# Designing a minibinder against a mycothiol-dependent maleylpyruvate isomerase domain protein

The target is a mycothiol-dependent maleylpyruvate isomerase metal-binding domain-containing protein, possibly a single domain of it: MSEIVPDQKNWTFVLESICPECQYDVRTVSVSDVIEQLPDAIQRYEAALAGPEVRVRTNPARWSVQEYVTHVAHMLVVMNHRLDLMLEQDDPTFPNWDQDQAANEGNYNALDTDEVIRQLHQASTGYTDKLGSIDEDSYSRRGLRSNGSAFTVETLNQYAWHDVVHHLWDLESVDA

The starting design is a 75-residue minibinder: MKYVSLKELKERLGAENLKELLKAVTKGKQPSPKVKAKIKKEFGKDAEDYIFGQAELFVAFDFESDDDIDAYLKN

Predicted structure:
């Protein structure tokens, strides 16, 4: 059967322009904006999991609902740790995280949906707690992803937030 | 690279190396060169990023505290 073609696009362009797919612009989004808005985004993801056929790729070119939600939960954990590295070290290089490989190897549709919900809430609470703990003087601290992309604490957060919003668009606008 | 369970990671890295890996994650740090070399030996030269990502997920979802990590890996 067909599989999702890996996305080889470097998504860091969203830090410099409006996303041409979901039309969201993260460039003016602050750390406090994300803290305030993430709980609503998480509720919308949970609502999507209450729908039918959440474990099935009903469009073979796209992930299932459960795969998107699991990805977002795991992405928030990974980004939380990237923030830690940037706060604890001067100019760290941190690992790239291959989201397509993680999804294929993680077998996301085999997870219990209640466990996916637990992971989503735990990851989001951990992420907002992390963001709230960061002193504003630290927002400019830097990091380099192993694939060459450069970030600050602020832009890594914007990058992560785009991913949250983008996949809500996937679930609510494209699949609806 | 094939999914690696927490149990398999313990078996292949050993309790000491796995403890160091998980503790590095909890401290916002990367693991030591010794642990990185063991990952490379057990899982291949290109596996470090994937194994590190799995460790991040295990710390987040499988343990509530450093004490839980210590208990799981108690010798």
């Amino acid at each position: 059967m067909s599989e999702i073609v890996p996305d080889q696009k470097n998504w860091t362009f969203v830090l410099e322009s409006i996303c041409p797919e979901c039309q969201y612009d993260v460039r003016t989004v602050s750390v406090s904006d994300v803290i305030e808005q993430l709980p609503d985004a998480i509720q919308r993801y949970e609502a999507a999991l209450a729908g039918p056929e959440v474990r099935v790729r009903t469009n073979p070119a796209r992930w299932s609902v459960q795969e998107y939600v699991t990805h977002v939960a795991h992405m928030l954990v990974v980004m939380n740790h990237r923030l830690d590295l940037m706060l604890e070290q001067d100019d760290p290089t941190f690992p790239n995280w291959d989201q397509d490989q993680a999804a294929n190897e993680g077998n996301y549709n085999a997870l219990d949906t209640d466990e996916v919900i637990r992971q989503l809430h735990q990851a989001s609470t951990g992420y907002t707690d992390k963001l709230g703990s960061i002193d504003e003087d630290s927002y400019s601290r830097r990091g380099l992803r192993s694939n060459g992309s450069a970030f600050t604490v602020e832009t890594l957060n914007q990058y992560a937030w785009h991913d949250v919003v983008h996949h809500l668009w996937d679930l609510e606008s494209v699949d609806a | 690279m094939k999914y690696v369970s927490l149990k398999e990671l313990k078996e292949r890295l050993g309790a000491e190396n796995l403890k160091e890996l998980l503790k590095a994650v909890t401290k916002g740090k990367q693991p030591s060169p010794k642990v990185k070399a063991k990952i490379k030996k057990e899982f291949g030269k290109d596996a470090e990023d994937y194994i590190f990502g799995q460790a991040e997920l295990f710390v987040a979802f499988d343990f509530e505290s450093d004490d839980d990590i210590d208990a799981y890996l108690k010798n």

The site spans a target helix carrying H74, V77, V78 and H81, a loop carrying T93, P95 and N96, and further helical surface at Q101, E105 and R118 to A123. The binder meets it mainly through helix 4, from D49 to F61, with additional contacts from V25 in helix 2 and Q30 in a loop.

All structures and binding effects described here come from computation, and none has been measured. Each step makes one mutation in the incumbent, the best design so far, and is compared with it.

## Step 1: E56M

With E56M in binder helix 4, predicted binding is stronger. The glutamate packs against target H81, hydrogen-bonds to it and forms a salt bridge with target R82. Methionine gives up both polar interactions and lies against V78 as well as H81. Elsewhere, binder D49 gains packing with target N96, while binder V25 loses its packing with H81.

A charged group pays to shed its water at an interface, and even a salt bridge may not cover that cost. A flexible, nonpolar chain plausibly suits the surface beside V78 better. E56M is carried forward.

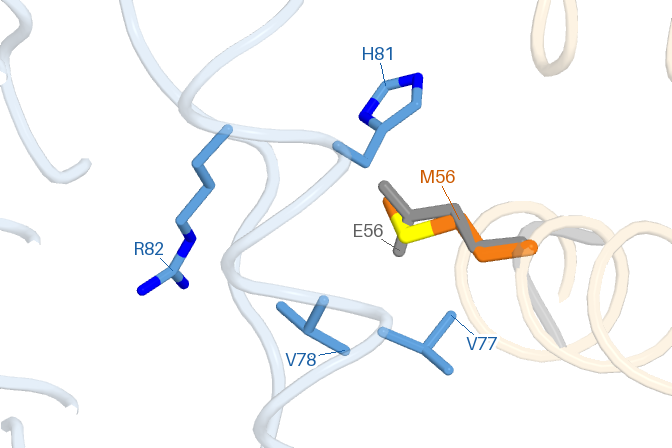
E56M beside target V77, V78, H81 and R82, with the old side chain in gray, the new one in orange and target residues in blue. In every panel, a dashed line is a polar contact in that particular model; the text counts only contacts that most of the models share.

## Step 2: A60Q

A60Q, one turn along helix 4, ranks far lower. The alanine rests against target V77, and its backbone hydrogen-bonds to target Q122. The glutamine variant yields no reliable binding arrangement, so there are no new contacts to inspect. A likely explanation is that the helices approach too closely here to admit a longer, polar side chain. A60 stays.

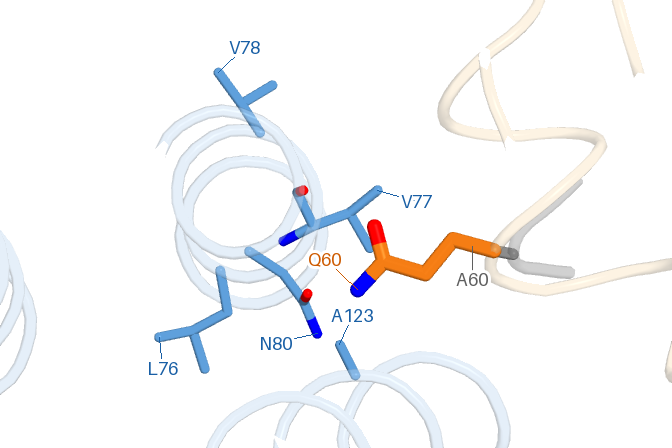
A60Q laid onto the earlier design's pose, near target L76, V77, V78, N80 and A123.

## Step 3: F61M

Predicted binding is much weaker with F61M. In the incumbent, this helix 4 phenylalanine lies against target H74, V77, Q119 and A123, and its backbone hydrogen-bonds to R118. With methionine, the binder cannot be placed on the target with confidence.

Both residues are hydrophobic, but a thin, flexible chain probably cannot replace a broad, rigid ring that bridges two target helices. The incumbent keeps F61.

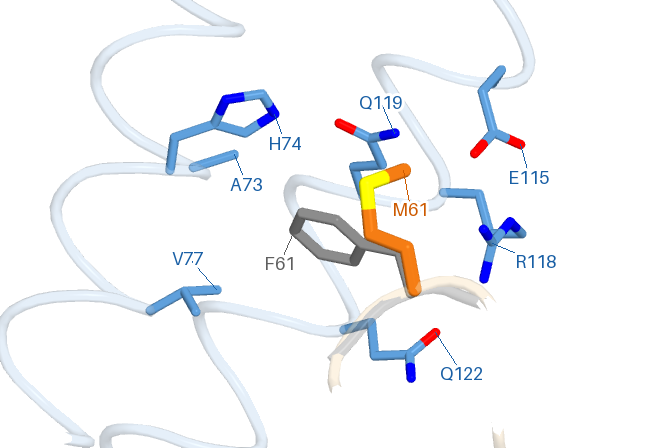
F61M laid onto the earlier design's pose, among target A73, H74, V77, E115, R118, Q119 and Q122.

## Step 4: T26V

T26V, in binder helix 2, ranks higher. Neither threonine nor valine makes lasting contact with the target, so contacts do not explain the gain. Valine has nearly the same shape, with a methyl replacing the hydroxyl, and may improve the binder's own packing. T26V joins E56M in the incumbent.

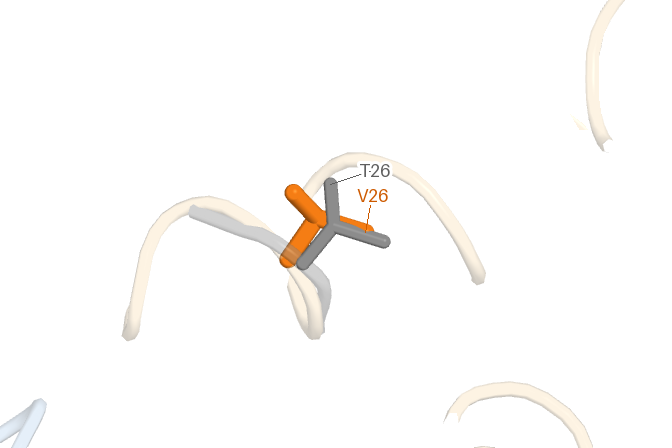
T26V, with no target residue close enough to be drawn.

## Step 5: V35I

Changing V35 to isoleucine in binder helix 3 makes predicted binding stronger. Again, neither residue consistently touches the target. The extra carbon might fill space within the binder and steady its fold, although the interface offers no evidence for this. The incumbent now carries E56M, T26V and V35I.

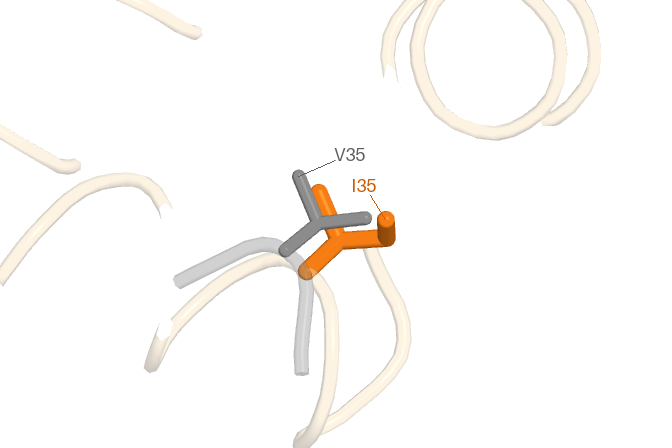
V35I, with no target residue near enough to appear.

## Step 6: M56E

M56E restores the starting residue, and the design ranks much lower. Packing against target V78 disappears, while the hydrogen bond to H81 and the salt bridge with R82 return. The backbone of binder V25 also gains a hydrogen bond to H81.

This agrees with step 1, now with V26 and I35 present. Additional polar interactions need not make a better interface, and here they seem not to repay the cost of placing a charge beside a nonpolar patch. M56 is retained.

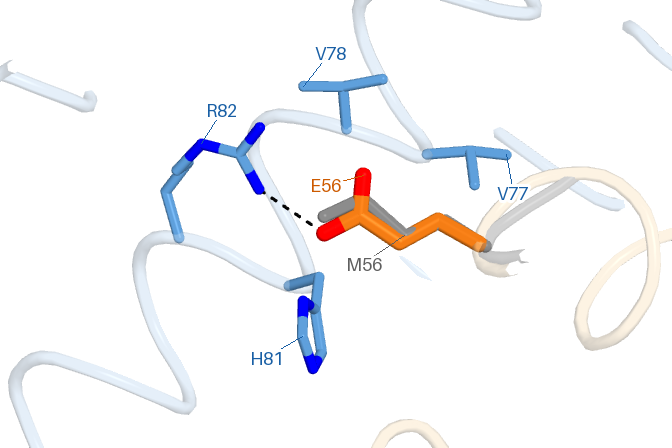
M56E beside target V77, V78, H81 and R82.

## Step 7: Y50N

Y50N gives weaker predicted binding. The helix 4 tyrosine lies against target Q101 and E105, whereas the shorter asparagine only grazes them. A new hydrogen bond from the backbone of binder M1 to E105 does not make up the difference.

Glutamine and glutamate have polar tips, but their carbon stems offer a surface for a ring to rest on. Reach and contact area therefore seem to matter here. Y50 stays.

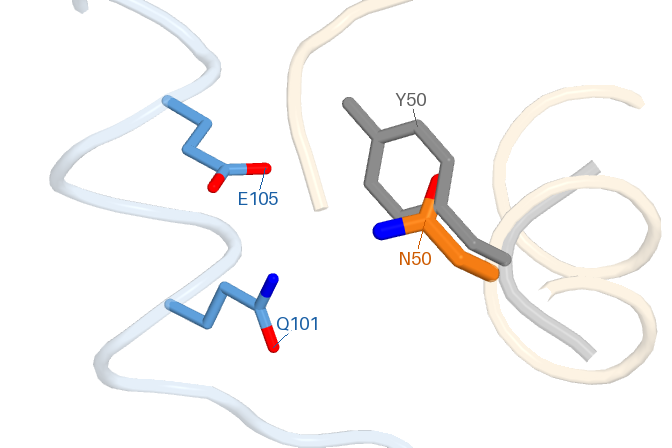
Y50N next to target Q101 and E105.

## Step 8: M56L

With M56L, predicted binding is far weaker. Leucine touches target V78 and H81, just as methionine does, so the identity of the neighbors cannot account for the drop.

Shape may be the difference: leucine is shorter and branched, while methionine can bend along a surface. Since both glutamate and leucine fall short, the position appears to favor a chain that is nonpolar and also unbranched. The incumbent is unchanged.

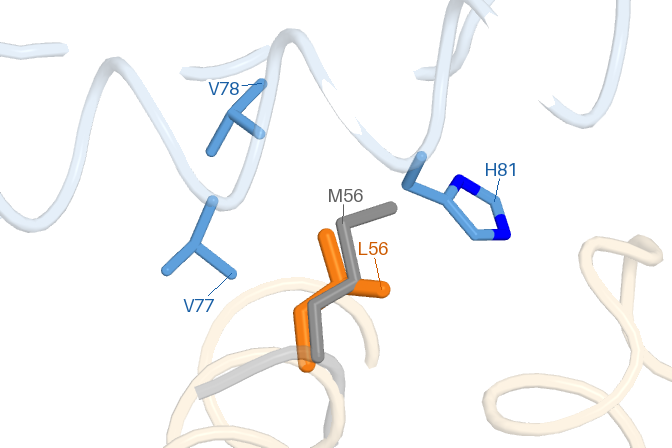
M56L beside target V77, V78 and H81.

## Step 9: F61M

F61M, now made with V26 and I35 present, again ranks far lower. The phenylalanine contacts target H74, V77, Q119, Q122 and A123 and keeps its backbone hydrogen bond to R118. The methionine variant once more lacks a dependable modelled complex. The gains away from the interface evidently do not make the ring dispensable, and F61 remains.

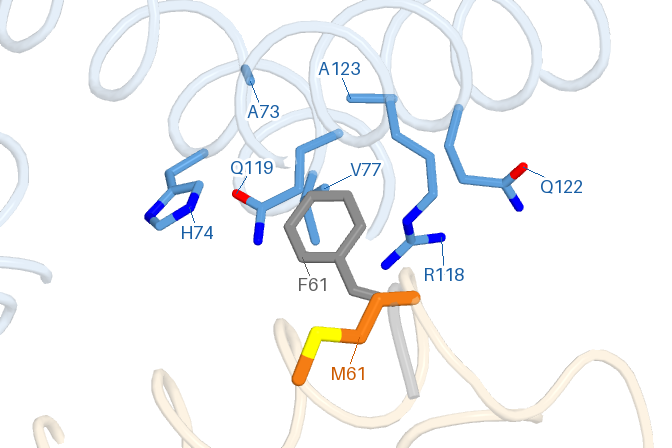
F61M laid onto the earlier design's pose, among target A73, H74, V77, R118, Q119, Q122 and A123.

## Step 10: F61Y

Predicted binding is also much weaker for F61Y. Tyrosine keeps the ring and adds only a hydroxyl, yet the phenylalanine's seat between target H74, V77 and the Q119 to A123 stretch gives way to an uncertain placement of the binder.

Aromatic character alone is apparently not enough. The hydroxyl may lack room, or may be buried without a hydrogen-bond partner. The mutation is dropped.

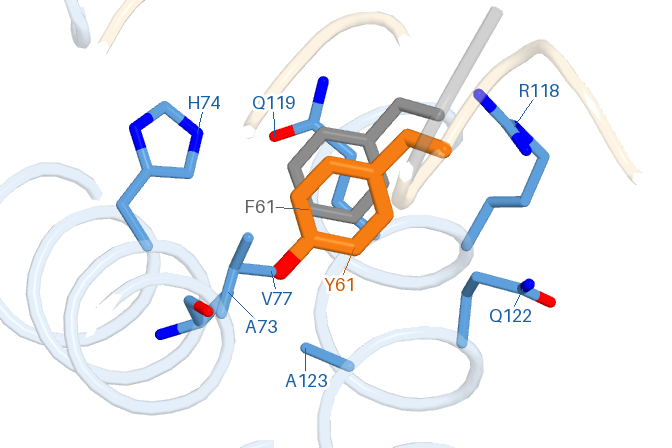
F61Y laid onto the earlier design's pose, among target A73, H74, V77, R118, Q119, Q122 and A123.

## Step 11: F61I

The F61I variant ranks far below the incumbent. The binder adopts a different pose, in which isoleucine lies against target V78, H81 and W97, away from the phenylalanine's partners H74, V77, Q119, Q122 and A123.

A compact, branched side chain probably cannot fill the space the ring occupies. Taken together, methionine, tyrosine and isoleucine suggest that the original pose depends on phenylalanine's particular size, flatness and nonpolar edge. F61 is kept.

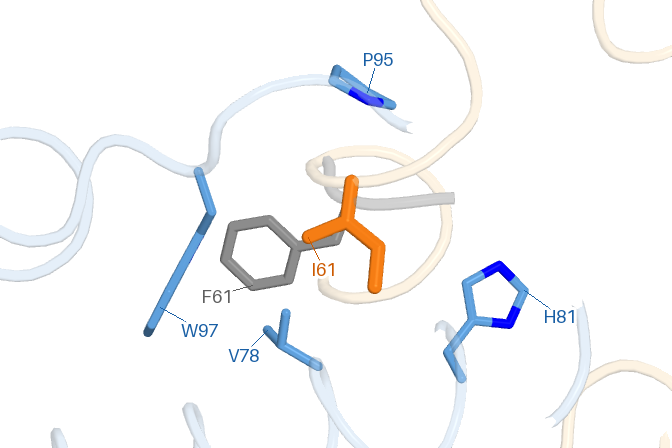
F61I near target V78, H81, P95 and W97, with the old binder laid onto the new pose.

## Step 12: D49L

D49L, in helix 4, makes predicted binding much weaker. The aspartate sits against target P95 and N96 and hydrogen-bonds to the backbone of N96. With leucine, no trustworthy complex emerges.

Loops often expose backbone groups that need polar partners, and leucine's side chain cannot serve as one. Losing that bond may unseat this part of the helix. Removing an acid helps at position 56 but not here, so each swap has to be judged by the surface it faces. D49 stays.

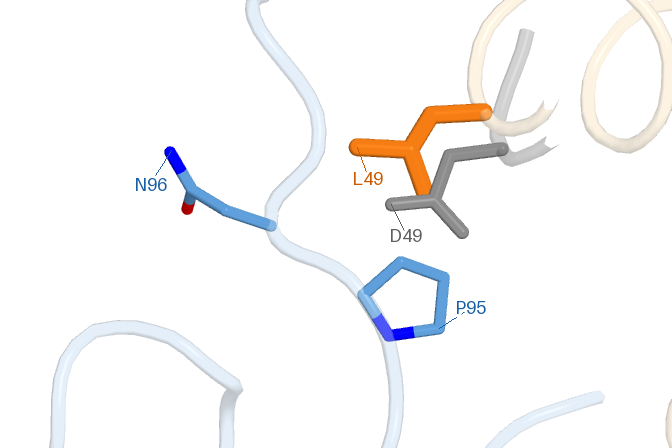
D49L next to target P95 and N96.

## Step 13: A24K

A24K, in binder helix 2, ranks lower. Alanine only brushes target H81, and lysine does no more, so the contacts leave the loss unexplained. The long, charged side chain may be less comfortable within the binder itself. The incumbent keeps A24.

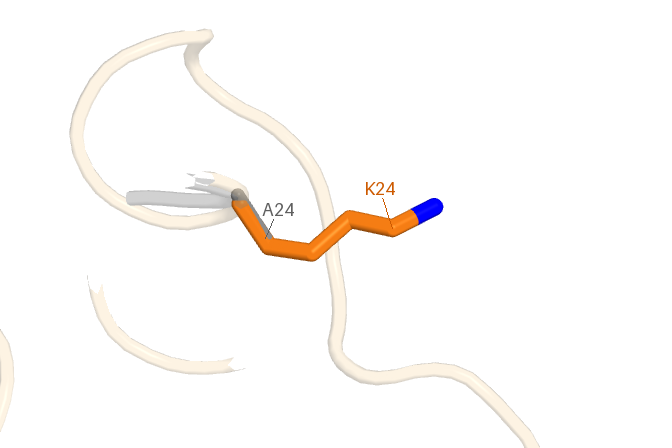
A24K, with no target residue close enough to be drawn.

## Step 14: L57I

Predicted binding is weaker with L57I in helix 4. Both isomers pack against target H74 and V77. The variant also gains a hydrogen bond from the backbone of binder M1 to target Q101, and packing of binder Y3 against target E105, so no lost contact explains the result.

Isoleucine branches closer to the backbone, which may fit this surface less well and is somewhat less favorable in a helix. L57 remains.

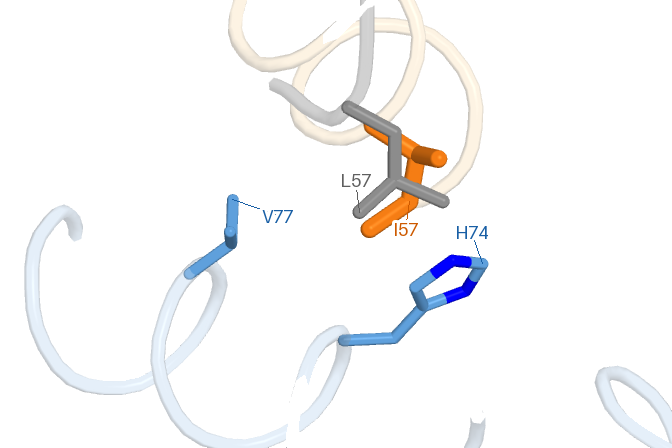
L57I beside target H74 and V77.

## Step 15: F52N

With F52N, the design ranks much lower. This helix 4 phenylalanine lies against target H81 and P95, linking the target's helix to its loop. The asparagine variant has no convincingly placed complex.

Histidine and proline rings are both good partners for an aromatic face, and a small polar amide probably cannot span them. F52 is retained.

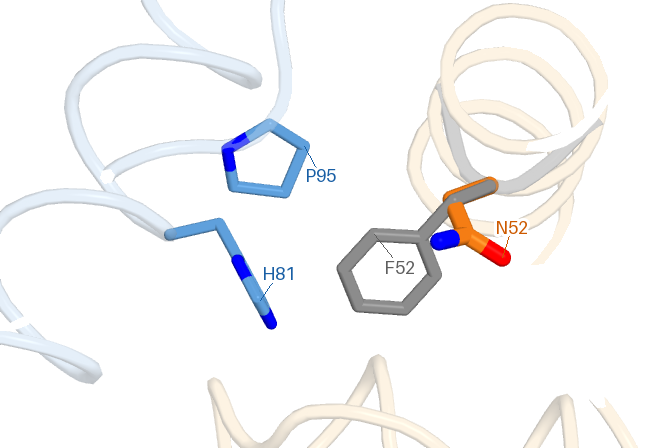
F52N laid onto the earlier design's pose, near target H81 and P95.

## The resulting design

The best design carries T26V, V35I and E56M: MKYVSLKELKERLGAENLKELLKAVVKGKQPSPKIKAKIKKEFGKDAEDYIFGQAMLFVAFDFESDDDIDAYLKN

It ranks far higher than the start, and its interface is predicted with confidence. Of its mutations, only E56M makes steady contact with the target.

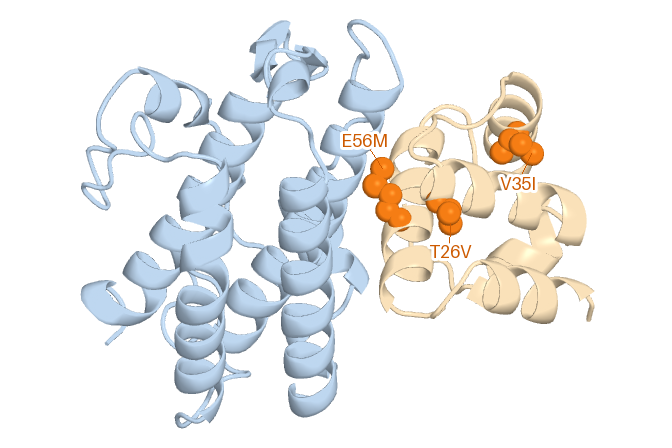
The whole final complex, with the target in pale blue, the binder in pale orange and side chains that differ from the start as orange spheres.

## What this target wants from a binder

The predictions favor a helix that presents closely fitting, mostly nonpolar side chains to target H74, V77, V78 and H81. Binder position 61 prefers phenylalanine, reaching from H74 and V77 across to Q119, Q122 and A123. Position 60 favors a small alanine against V77, position 57 a leucine against H74 and V77, and position 56 a flexible methionine against V78 and H81.

Further along the site, the predictions favor the ring of F52 between target H81 and P95, and that of Y50 over target Q101 and E105. Polar bonds have a place at the target loop, where binder D49 meets the backbone of N96. Binder Q30 likewise bonds to the backbone of T93 and touches L85, although it is never varied. Away from the interface, V26 and I35 are preferred, possibly for the binder's own packing.

The changes to avoid, by these predictions, are glutamate at 56, glutamine at 60, lysine at 24, leucine at 49 and asparagine in place of the rings at 50 or 52. Even conservative swaps at 56, 57 and 61 rank lower, which suggests that this surface selects for side-chain shape as well as hydrophobicity.